The starting design was a nanobody (VHH) of 116 residues, modelled against a DUF2489 domain-containing protein from Burkholderiaceae. It sat with its framework face and third binding loop across two helical stretches of the target and the loop that follows the first.

Target sequence: MKIPEGIRNEALWRKRCRKIHARAKDLLEGRLGIVETARAIRLLAIWTRVESEPEFQLFGAIDRETRYLPVGAVRAYWMPEALAREDVFIGAAENLWRDRAIAAAETLVERYEWALKRMVTNG

Starting nanobody: QLQLVESGGGLVQAGGSLRLSCTASGSTGIMGWFRQGPGKEREFVAYIKVDSGVTYYADSVKGRFTISRDNAKNTLYLQMNSLKSEDTAVYYCAARDWDSNKGSVWGKGTRVTVSS

Folding the sequences together gives this model.
Amino acid sequence: MKIPEGIRNEALWRKRCRKIHARAKDLLEGRLGIVETARAIRLLAIWTRVESEPEFQLFGAIDRETRYLPVGAVRAYWMPEALAREDVFIGAAENLWRDRAIAAAETLVERYEWALKRMVTNG
Amino acid sequence: QLQLVESGGGLVQAGGSLRLSCTASGSTGIMGWFRQGPGKEREFVAYIKVDSGVTYYADSVKGRFTISRDNAKNTLYLQMNSLKSEDTAVYYCAARDWDSNKGSVWGKGTRVTVSS
Repeated sequence: MKIPEGIRNEALWRKRCRKIHARAKDLLEGRLGIVETARAIRLLAIWTRVESEPEFQLFGAIDRETRYLPVGAVRAYWMPEALAREDVFIGAAENLWRDRAIAAAETLVERYEWALKRMVTNG
Repeated sequence: QLQLVESGGGLVQAGGSLRLSCTASGSTGIMGWFRQGPGKEREFVAYIKVDSGVTYYADSVKGRFTISRDNAKNTLYLQMNSLKSEDTAVYYCAARDWDSNKGSVWGKGTRVTVSS
């Protein structure tokens, strides 16, 4: 994978590529929900200049559809009974996008495996 | 303040059809239908993006239910065809406006009973 034009800081770019891999893996292993993953990956796609690629277009679409849903840290500002109602909407989005989000995350884990290799010699 | 009122529920035989209506006091970003069957958690049925008209359906209702909206009347519809006993539930209209701090707004629900 080649550093995109317009990116001056290669170390930061490589770190962000590792984060793409990490967020996709978090989704596949159940540590992160689909809505929260899409939000994180959309930002990473902008910063790494890959938002036009199909997998990133998918996560961008999920994020646009779900951007006002209370996932992650903002949940601390919500009353519990309000969160319970919003969780029905969050669950609907999770079900609706599950198969495509999982397939895209699997592709991204494979595509971004290279970003892990600079740490040690591989066998 | 957005208010939602459902109507159109009732008793219907399996294989039959029913049309639910939800009258809104204003426009919002997303409107949809949810349902809660006896002893079950509330679940997604369908929703529509008000600005684009794009629709989404739960797998359990695809091909049988159609969500639509009449913008002039601020009215959301759910056309339910080929009804099954599993569709028995209280059906709720819900909306989410673009102000993320206010959350979703829900109607009181309309009861649908599907008899065999």

All structures and outcomes described here were computed, and none was tested by experiment. Residues are numbered sequentially along each chain, without an antibody numbering scheme.

Binder F34, A94, S104 and W106 gathered around target F89, with F34 and W106 also covering target V88. Further along that helix, binder F44 lay against target A92, and binder Y47 and Y56 against target L96. Salt bridges joined binder K49 to target E65 and binder R96 to target E86, which also accepted hydrogen bonds from binder S104. In the target's loop, Y68 met binder R96, W98 and S100. Each variant was made from the best design so far, called the parent sequence, and compared with it.

The first variant combined S100→V with S104→T, and predicted affinity fell. Binder S100 had rested on target Y68, while S104 had touched target F89 and hydrogen-bonded to target E86 through both backbone and side chain. Threonine keeps the hydroxyl, but its extra methyl group may have crowded this arrangement. The variant could not be placed reliably, so its contacts were unknown.

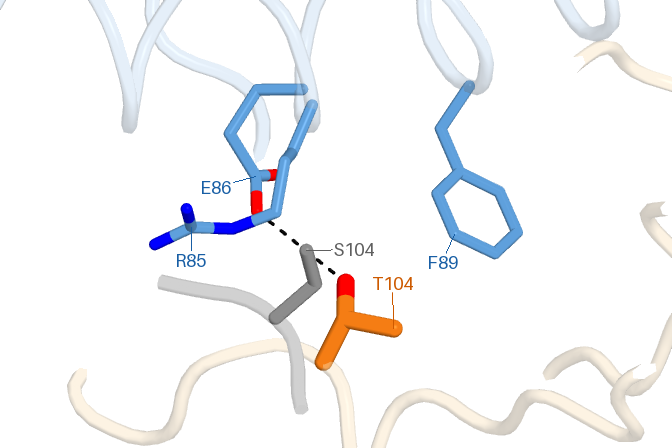
Binder S104→T is shown beside target R85, E86 and F89, with the old side chain in gray, the new one in orange and target residues in blue. These views use one predicted model apiece and draw its polar contacts as dashes; some don't hold up in repeat predictions, and the text doesn't count them.

Y47→R, K49→F and S100→L together were computed to be unfavorable. The original residues had met target L96, E65 and Y68, respectively. No dependable pose emerged, but the chemistry suggested a mismatch: a charge had been introduced opposite a leucine, and a nonpolar ring where a salt bridge to glutamate had been.

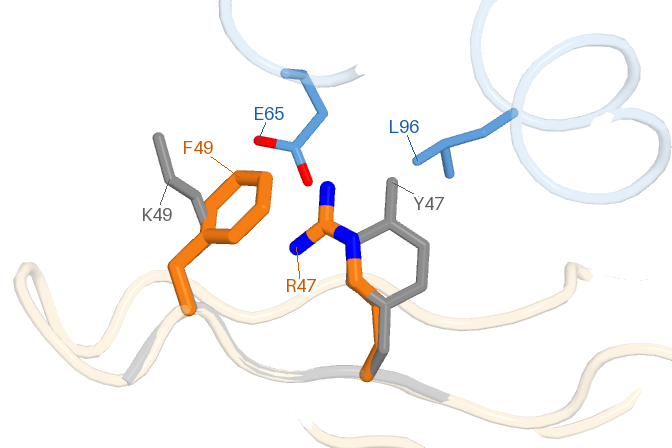
Binder K49→F and Y47→R are overlaid on the parent's pose near target E65 and L96.

Pairing A94→V with S104→T was expected to hurt. Both binder positions had bordered target F89, and both replacements added a branch close to the backbone. There may have been too little room beside the ring, although the resulting complex was too uncertain to show this.

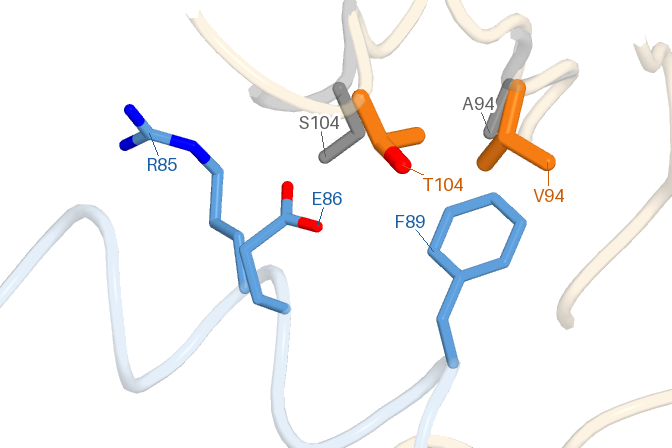
Binder S104→T and A94→V are laid onto the parent's pose beside target R85, E86 and F89.

With Y47→H and S100→M, the modelled interface deteriorated, and the nanobody had no well-defined position. Histidine offers a smaller, more polar ring than the tyrosine that had covered target L96. Methionine put a long chain where serine had met target Y68. Either could have been responsible.

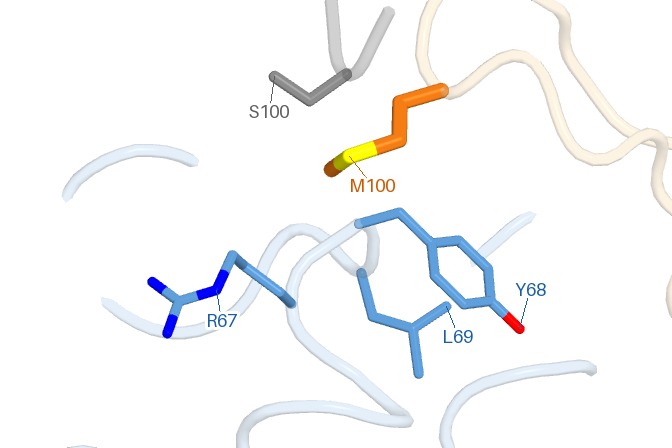
Binder S100→M appears with target R67, Y68 and L69.

A variant carrying R96→F and G103→K was predicted to diminish binding. Binder R96 had paired with target E86, hydrogen-bonded to the backbone of target Y68 and lain along target Y68 and L69. Phenylalanine can supply neither polar interaction. Lysine, meanwhile, added bulk where glycine had just reached target W78 and E86. The new geometry remained unresolved.

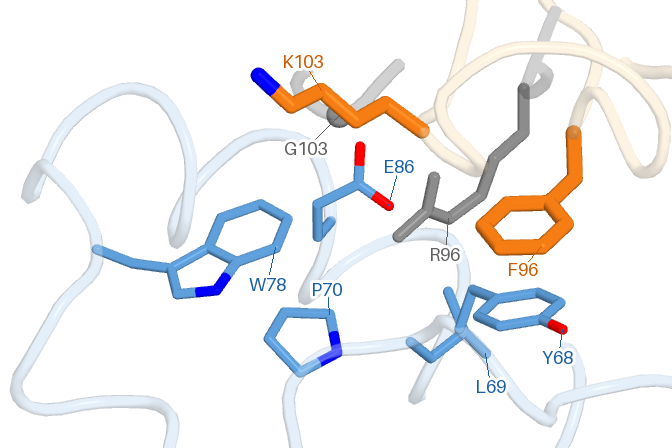
Binder R96→F and G103→K are shown among target Y68, L69, P70, W78 and E86.

Predicted affinity fell for the combination Y56→W and A94→V. Binder Y56 had lain against target E65 and L96, and A94 against target F89. Both replacements enlarged side chains that were already in contact, so crowding was plausible, but there was no trustworthy pose to confirm it. The starting design remained the parent sequence.

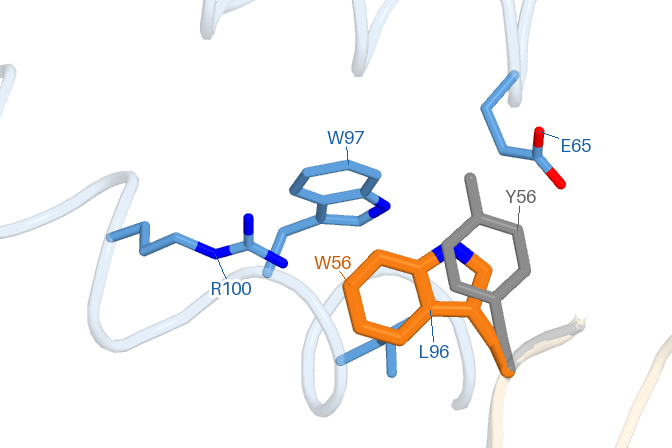
Binder Y56→W is superimposed on the parent's pose with target E65, L96, W97 and R100.

R96→K with W98→A was predicted to boost binding. Binder K96 kept the salt bridge to target E86 and the contact with target Y68, and newly reached target F89, while giving up arginine's backbone hydrogen bond and its contact with target L69. Alanine only grazed target Y68, where tryptophan had packed. A slimmer cation and a less bulky loop may have settled more easily, though their contributions could not be separated. This variant became the parent sequence.

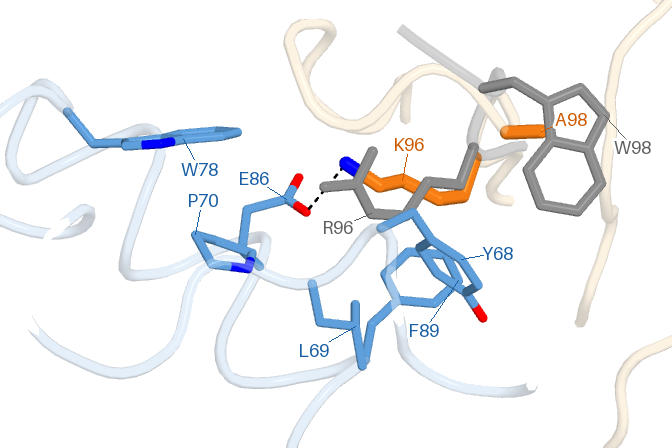
Binder R96→K and W98→A are drawn with target Y68, L69, P70, W78, E86 and F89.

When K49→I, D51→S and S100→P were introduced, predicted affinity fell sharply, and no reliable complex was obtained. Isoleucine could not continue the salt bridge from binder K49 to target E65, and proline may have distorted the binder loop beside target Y68. Binder D51 had made no consistent contact with the target.

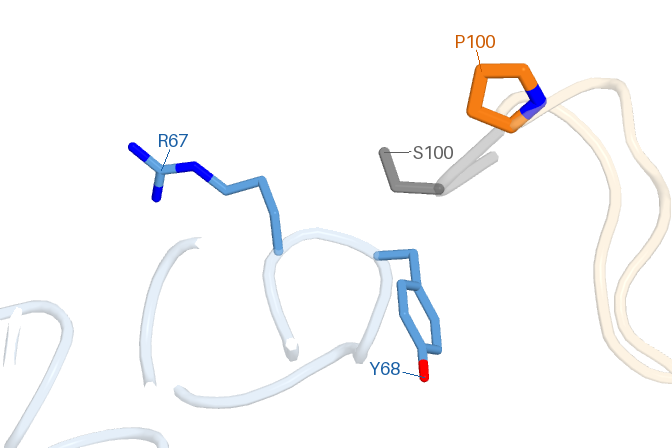
Binder S100→P is overlaid on the parent's pose next to target R67 and Y68.

The set G29→Y, K49→N and D97→V was computed to be favorable. Where glycine had made no lasting contact, binder Y29 packed against target Y68 and hydrogen-bonded to the backbone of target R64. Binder N49 exchanged the salt bridge with target E65 for a hydrogen bond, suggesting that a neutral polar partner could suffice there. Binder position 97 stayed at the fringe of target Y68. Elsewhere, binder K96 gained contact with target L69, and S100 drew away from target Y68. All three replacements were carried forward.

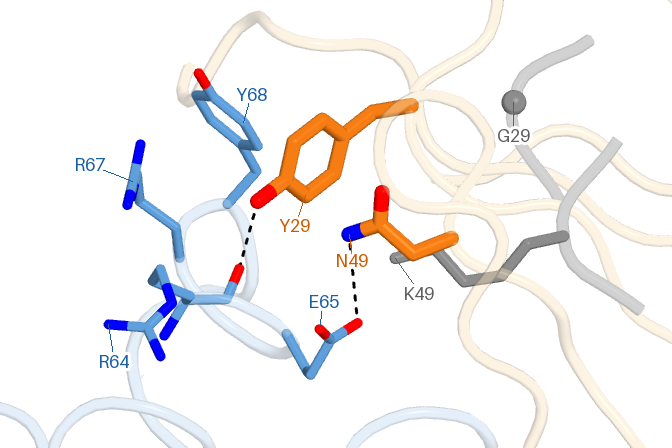
Binder G29→Y and K49→N are shown with target R64, E65, R67 and Y68.

Y29→L, Y56→F and K96→N were together expected to hurt greatly. Each removed a group used in a polar contact: binder Y29 had bonded to the backbone of target R64, Y56 by now to target E65, and K96 had paired with target E86. The variant's placement was uncertain, but the result suggested that these groups mattered collectively.

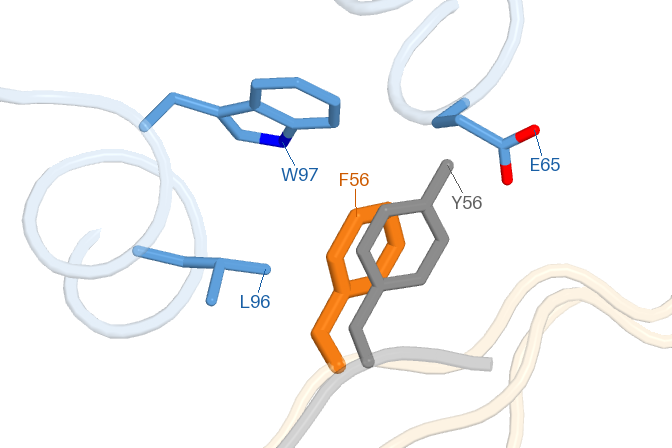
Binder Y56→F appears beside target E65, L96 and W97.

After Y47→T, G103→F and S104→H, the modelled interface deteriorated severely, leaving no credible pose. Threonine was probably too short to cover target L96 and W97 as binder Y47 had. The other replacements put rings at small binder positions near target E86 and removed the serine hydroxyl that had bonded to it.

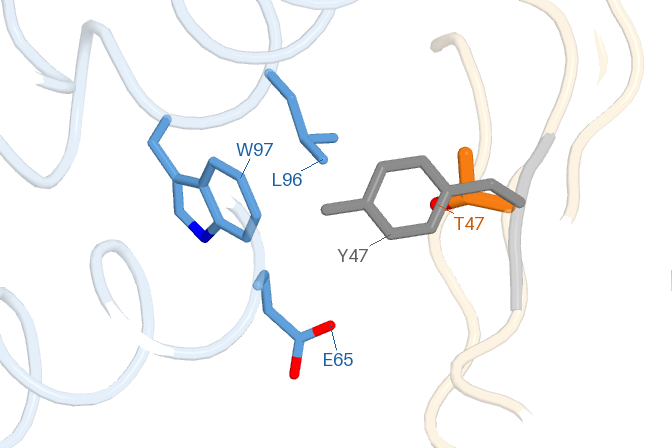
Binder Y47→T is laid onto the parent's pose near target E65, L96 and W97.

The variant with Y29→I and S100→Y was predicted to diminish binding. Binder I29 still lay against target Y68 but lacked the hydrogen bond to the backbone of target R64. Binder Y100 made fuller contact with target Y68 than serine had, yet binder A98 lost its packing on that ring and K96 its packing on target L69. The added contact apparently did not repay these losses.

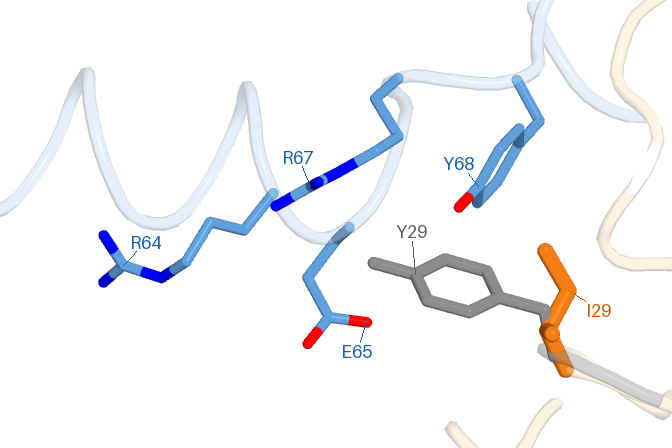
Binder Y29→I is drawn with target R64, E65, R67 and Y68.

Combining A95→F and K96→I was computed to be strongly unfavorable. Binder K96 had offered a hydrocarbon stem to target Y68, L69 and F89 and a charged tip to target E86, and isoleucine could imitate only the stem. Phenylalanine also demanded far more space than binder A95, which had merely brushed target F89. The new contacts could not be established.

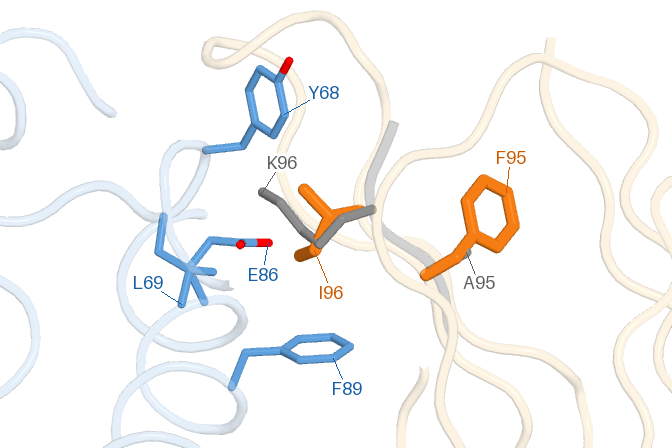
Binder K96→I and A95→F are shown among target Y68, L69, E86 and F89.

With A98→F and G103→R, predicted affinity fell steeply. Binder A98 had rested on target Y68, and G103 had skimmed target W78 and E86. No convincing arrangement was found, but the outcome was consistent with a loop that fitted best when these side chains were small.

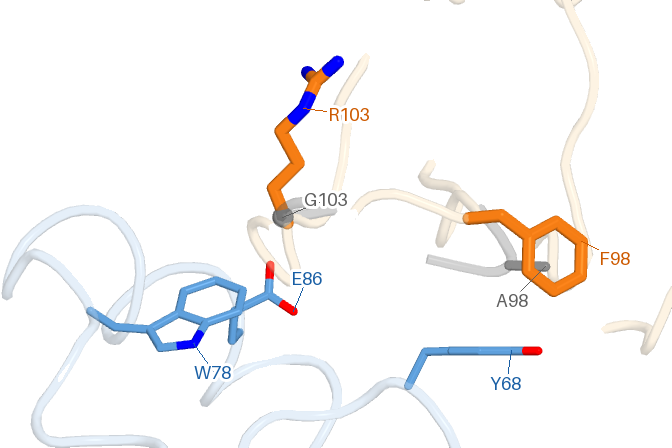
Binder A98→F and G103→R are superimposed on the parent's pose with target Y68, W78 and E86.

S52→T, A94→Y and V97→Y were jointly expected to hurt. Binder T52 gained a hydrogen bond to target E65, and Y94 gained one to target R85 while still touching target F89. Binder Y97 found no steady partner. The nanobody also shifted, bringing its F44 onto target V88, Y47 onto target F89 and V54 onto target E65. In that position, binder Y29 lost its bond to target R64, Y47 left target L96, and Y56 left target W97. The large ring at binder position 94 may have pushed the surfaces out of register, at a cost greater than the new bonds returned.

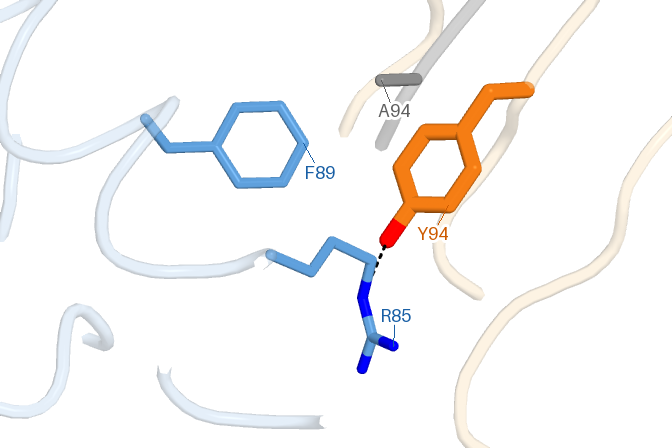
Binder A94→Y appears with target R85 and F89.

On introduction of I30→V and Y47→W, the modelled interface improved. Binder V30, like isoleucine before it, scarcely reached target E65 and F89. Whereas binder Y47 had covered target L96 and W97, tryptophan spanned target T66, F89, A93 and W97, linking both helical stretches. That broad ring was the likelier source of the gain, although it was not tested alone. Both replacements entered the parent sequence.

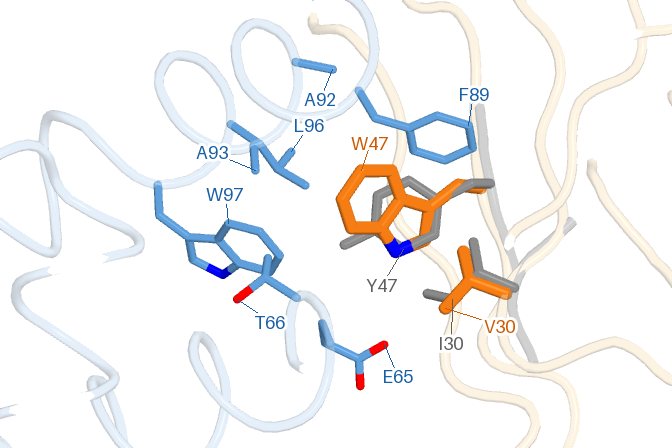
Binder Y47→W and I30→V are shown with target E65, T66, F89, A92, A93, L96 and W97.

A variant bearing N49→R, A94→M and K96→W was predicted to diminish binding greatly, and it could not be positioned with confidence. Arginine might in principle have paired with target E65, the partner of binder N49. However, tryptophan removed the charge facing target E86, and both it and methionine added bulk beside target F89, which could have masked any benefit.

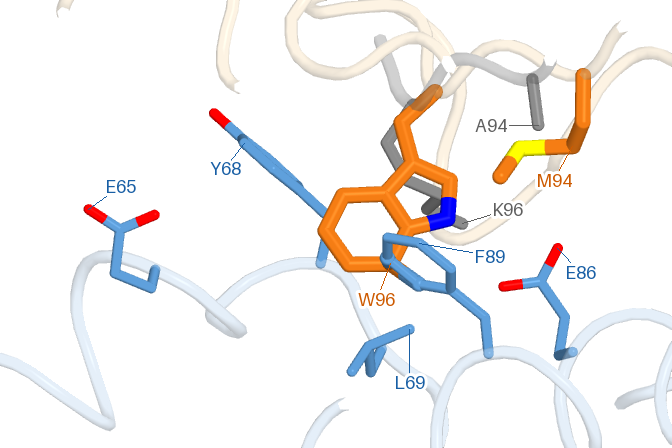
Binder K96→W and A94→M are drawn with target E65, Y68, L69, E86 and F89.

The pair N101→Q and G103→K was computed to be highly unfavorable. Binder K103 packed against target W78, which glycine had only brushed, and Q101 touched the same ring lightly where asparagine had made no regular contact. Binder S100 regained contact with target Y68, while Y56 lost its hydrogen bond to target E65. These modest changes did not explain the size of the decline.

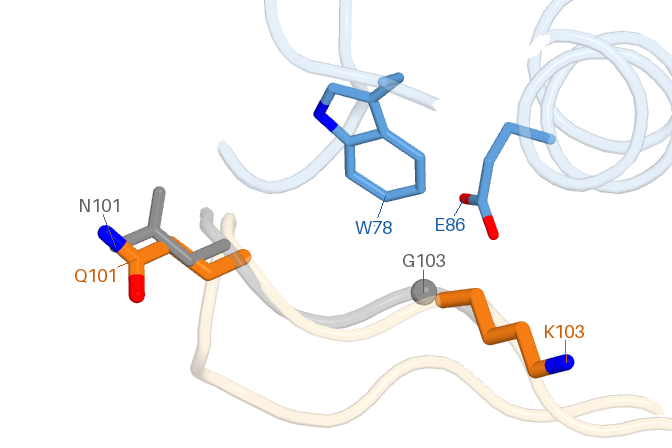
Binder G103→K and N101→Q appear beside target W78 and E86.

When W47→Y, N49→F and S104→P were combined, predicted affinity fell markedly. The pose was indeterminate, but each replacement had a plausible cost. Tyrosine gave up the larger ring that had reached target T66, F89 and A93, and phenylalanine could not hydrogen-bond to target E65. Proline had neither the hydroxyl nor the backbone NH that serine could offer target E86.

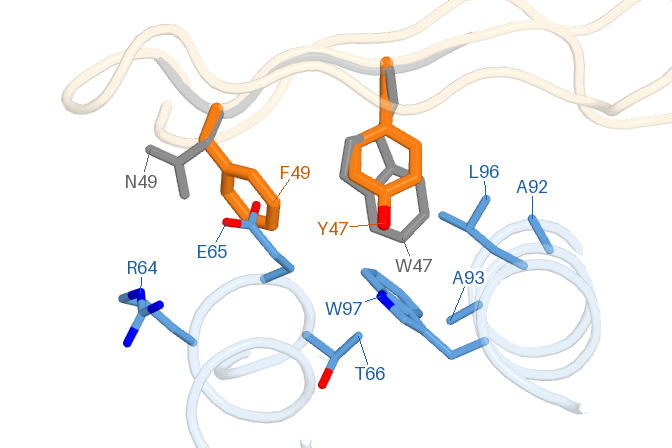
Binder W47→Y and N49→F are overlaid on the parent's pose with target R64, E65, T66, A92, A93, L96 and W97.

The best design overall carried G29→Y, I30→V, Y47→W, K49→N, R96→K, D97→V and W98→A. It was predicted to bind far better than the starting nanobody, with moderate confidence in the modelled interface.

Final nanobody: QLQLVESGGGLVQAGGSLRLSCTASGSTYVMGWFRQGPGKEREFVAWINVDSGVTYYADSVKGRFTISRDNAKNTLYLQMNSLKSEDTAVYYCAAKVADSNKGSVWGKGTRVTVSS

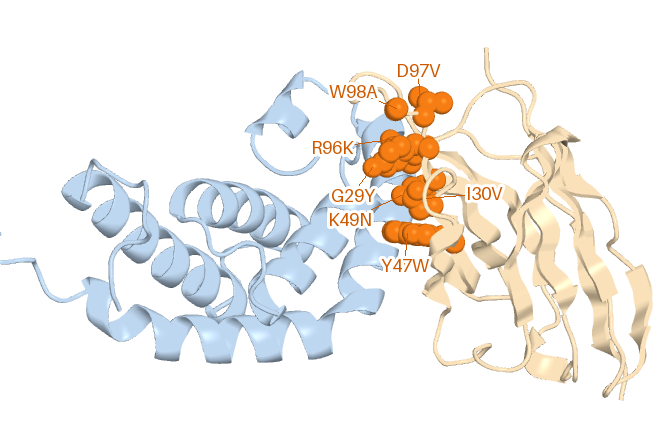
The whole final complex is shown with the target in pale blue, the binder in pale orange and the side chains that differ from the start as orange spheres.

The predictions favored a binder that covered the target's nonpolar helical surface with aromatic side chains: F34 and W106 on target V88 and F89, F44 on target A92 and L96, and a broad W47 reaching from target T66 to target W97. Around this core, they favored polar partners for both glutamates. Target E65 took hydrogen bonds from binder N49 and Y56, and target E86 took a salt bridge from binder K96 and hydrogen bonds from S104. Target Y68 was best served by binder K96, a small A98, and Y29, which also bonded to the backbone of target R64.

The predictions disfavored variants that removed the positive charge at binder position 96, put a nonpolar residue at 49, shrank the ring at 47 or made position 29 aliphatic. The same held for those that enlarged binder A94 or G103, or replaced S100 or S104. Because replacements always came in groups, these preferences were inferences from recurring patterns. On that evidence, added bulk was favored at binder positions 29 and 47, while the positions beside target E86 and F89 were best kept small or slender, with their polar groups intact.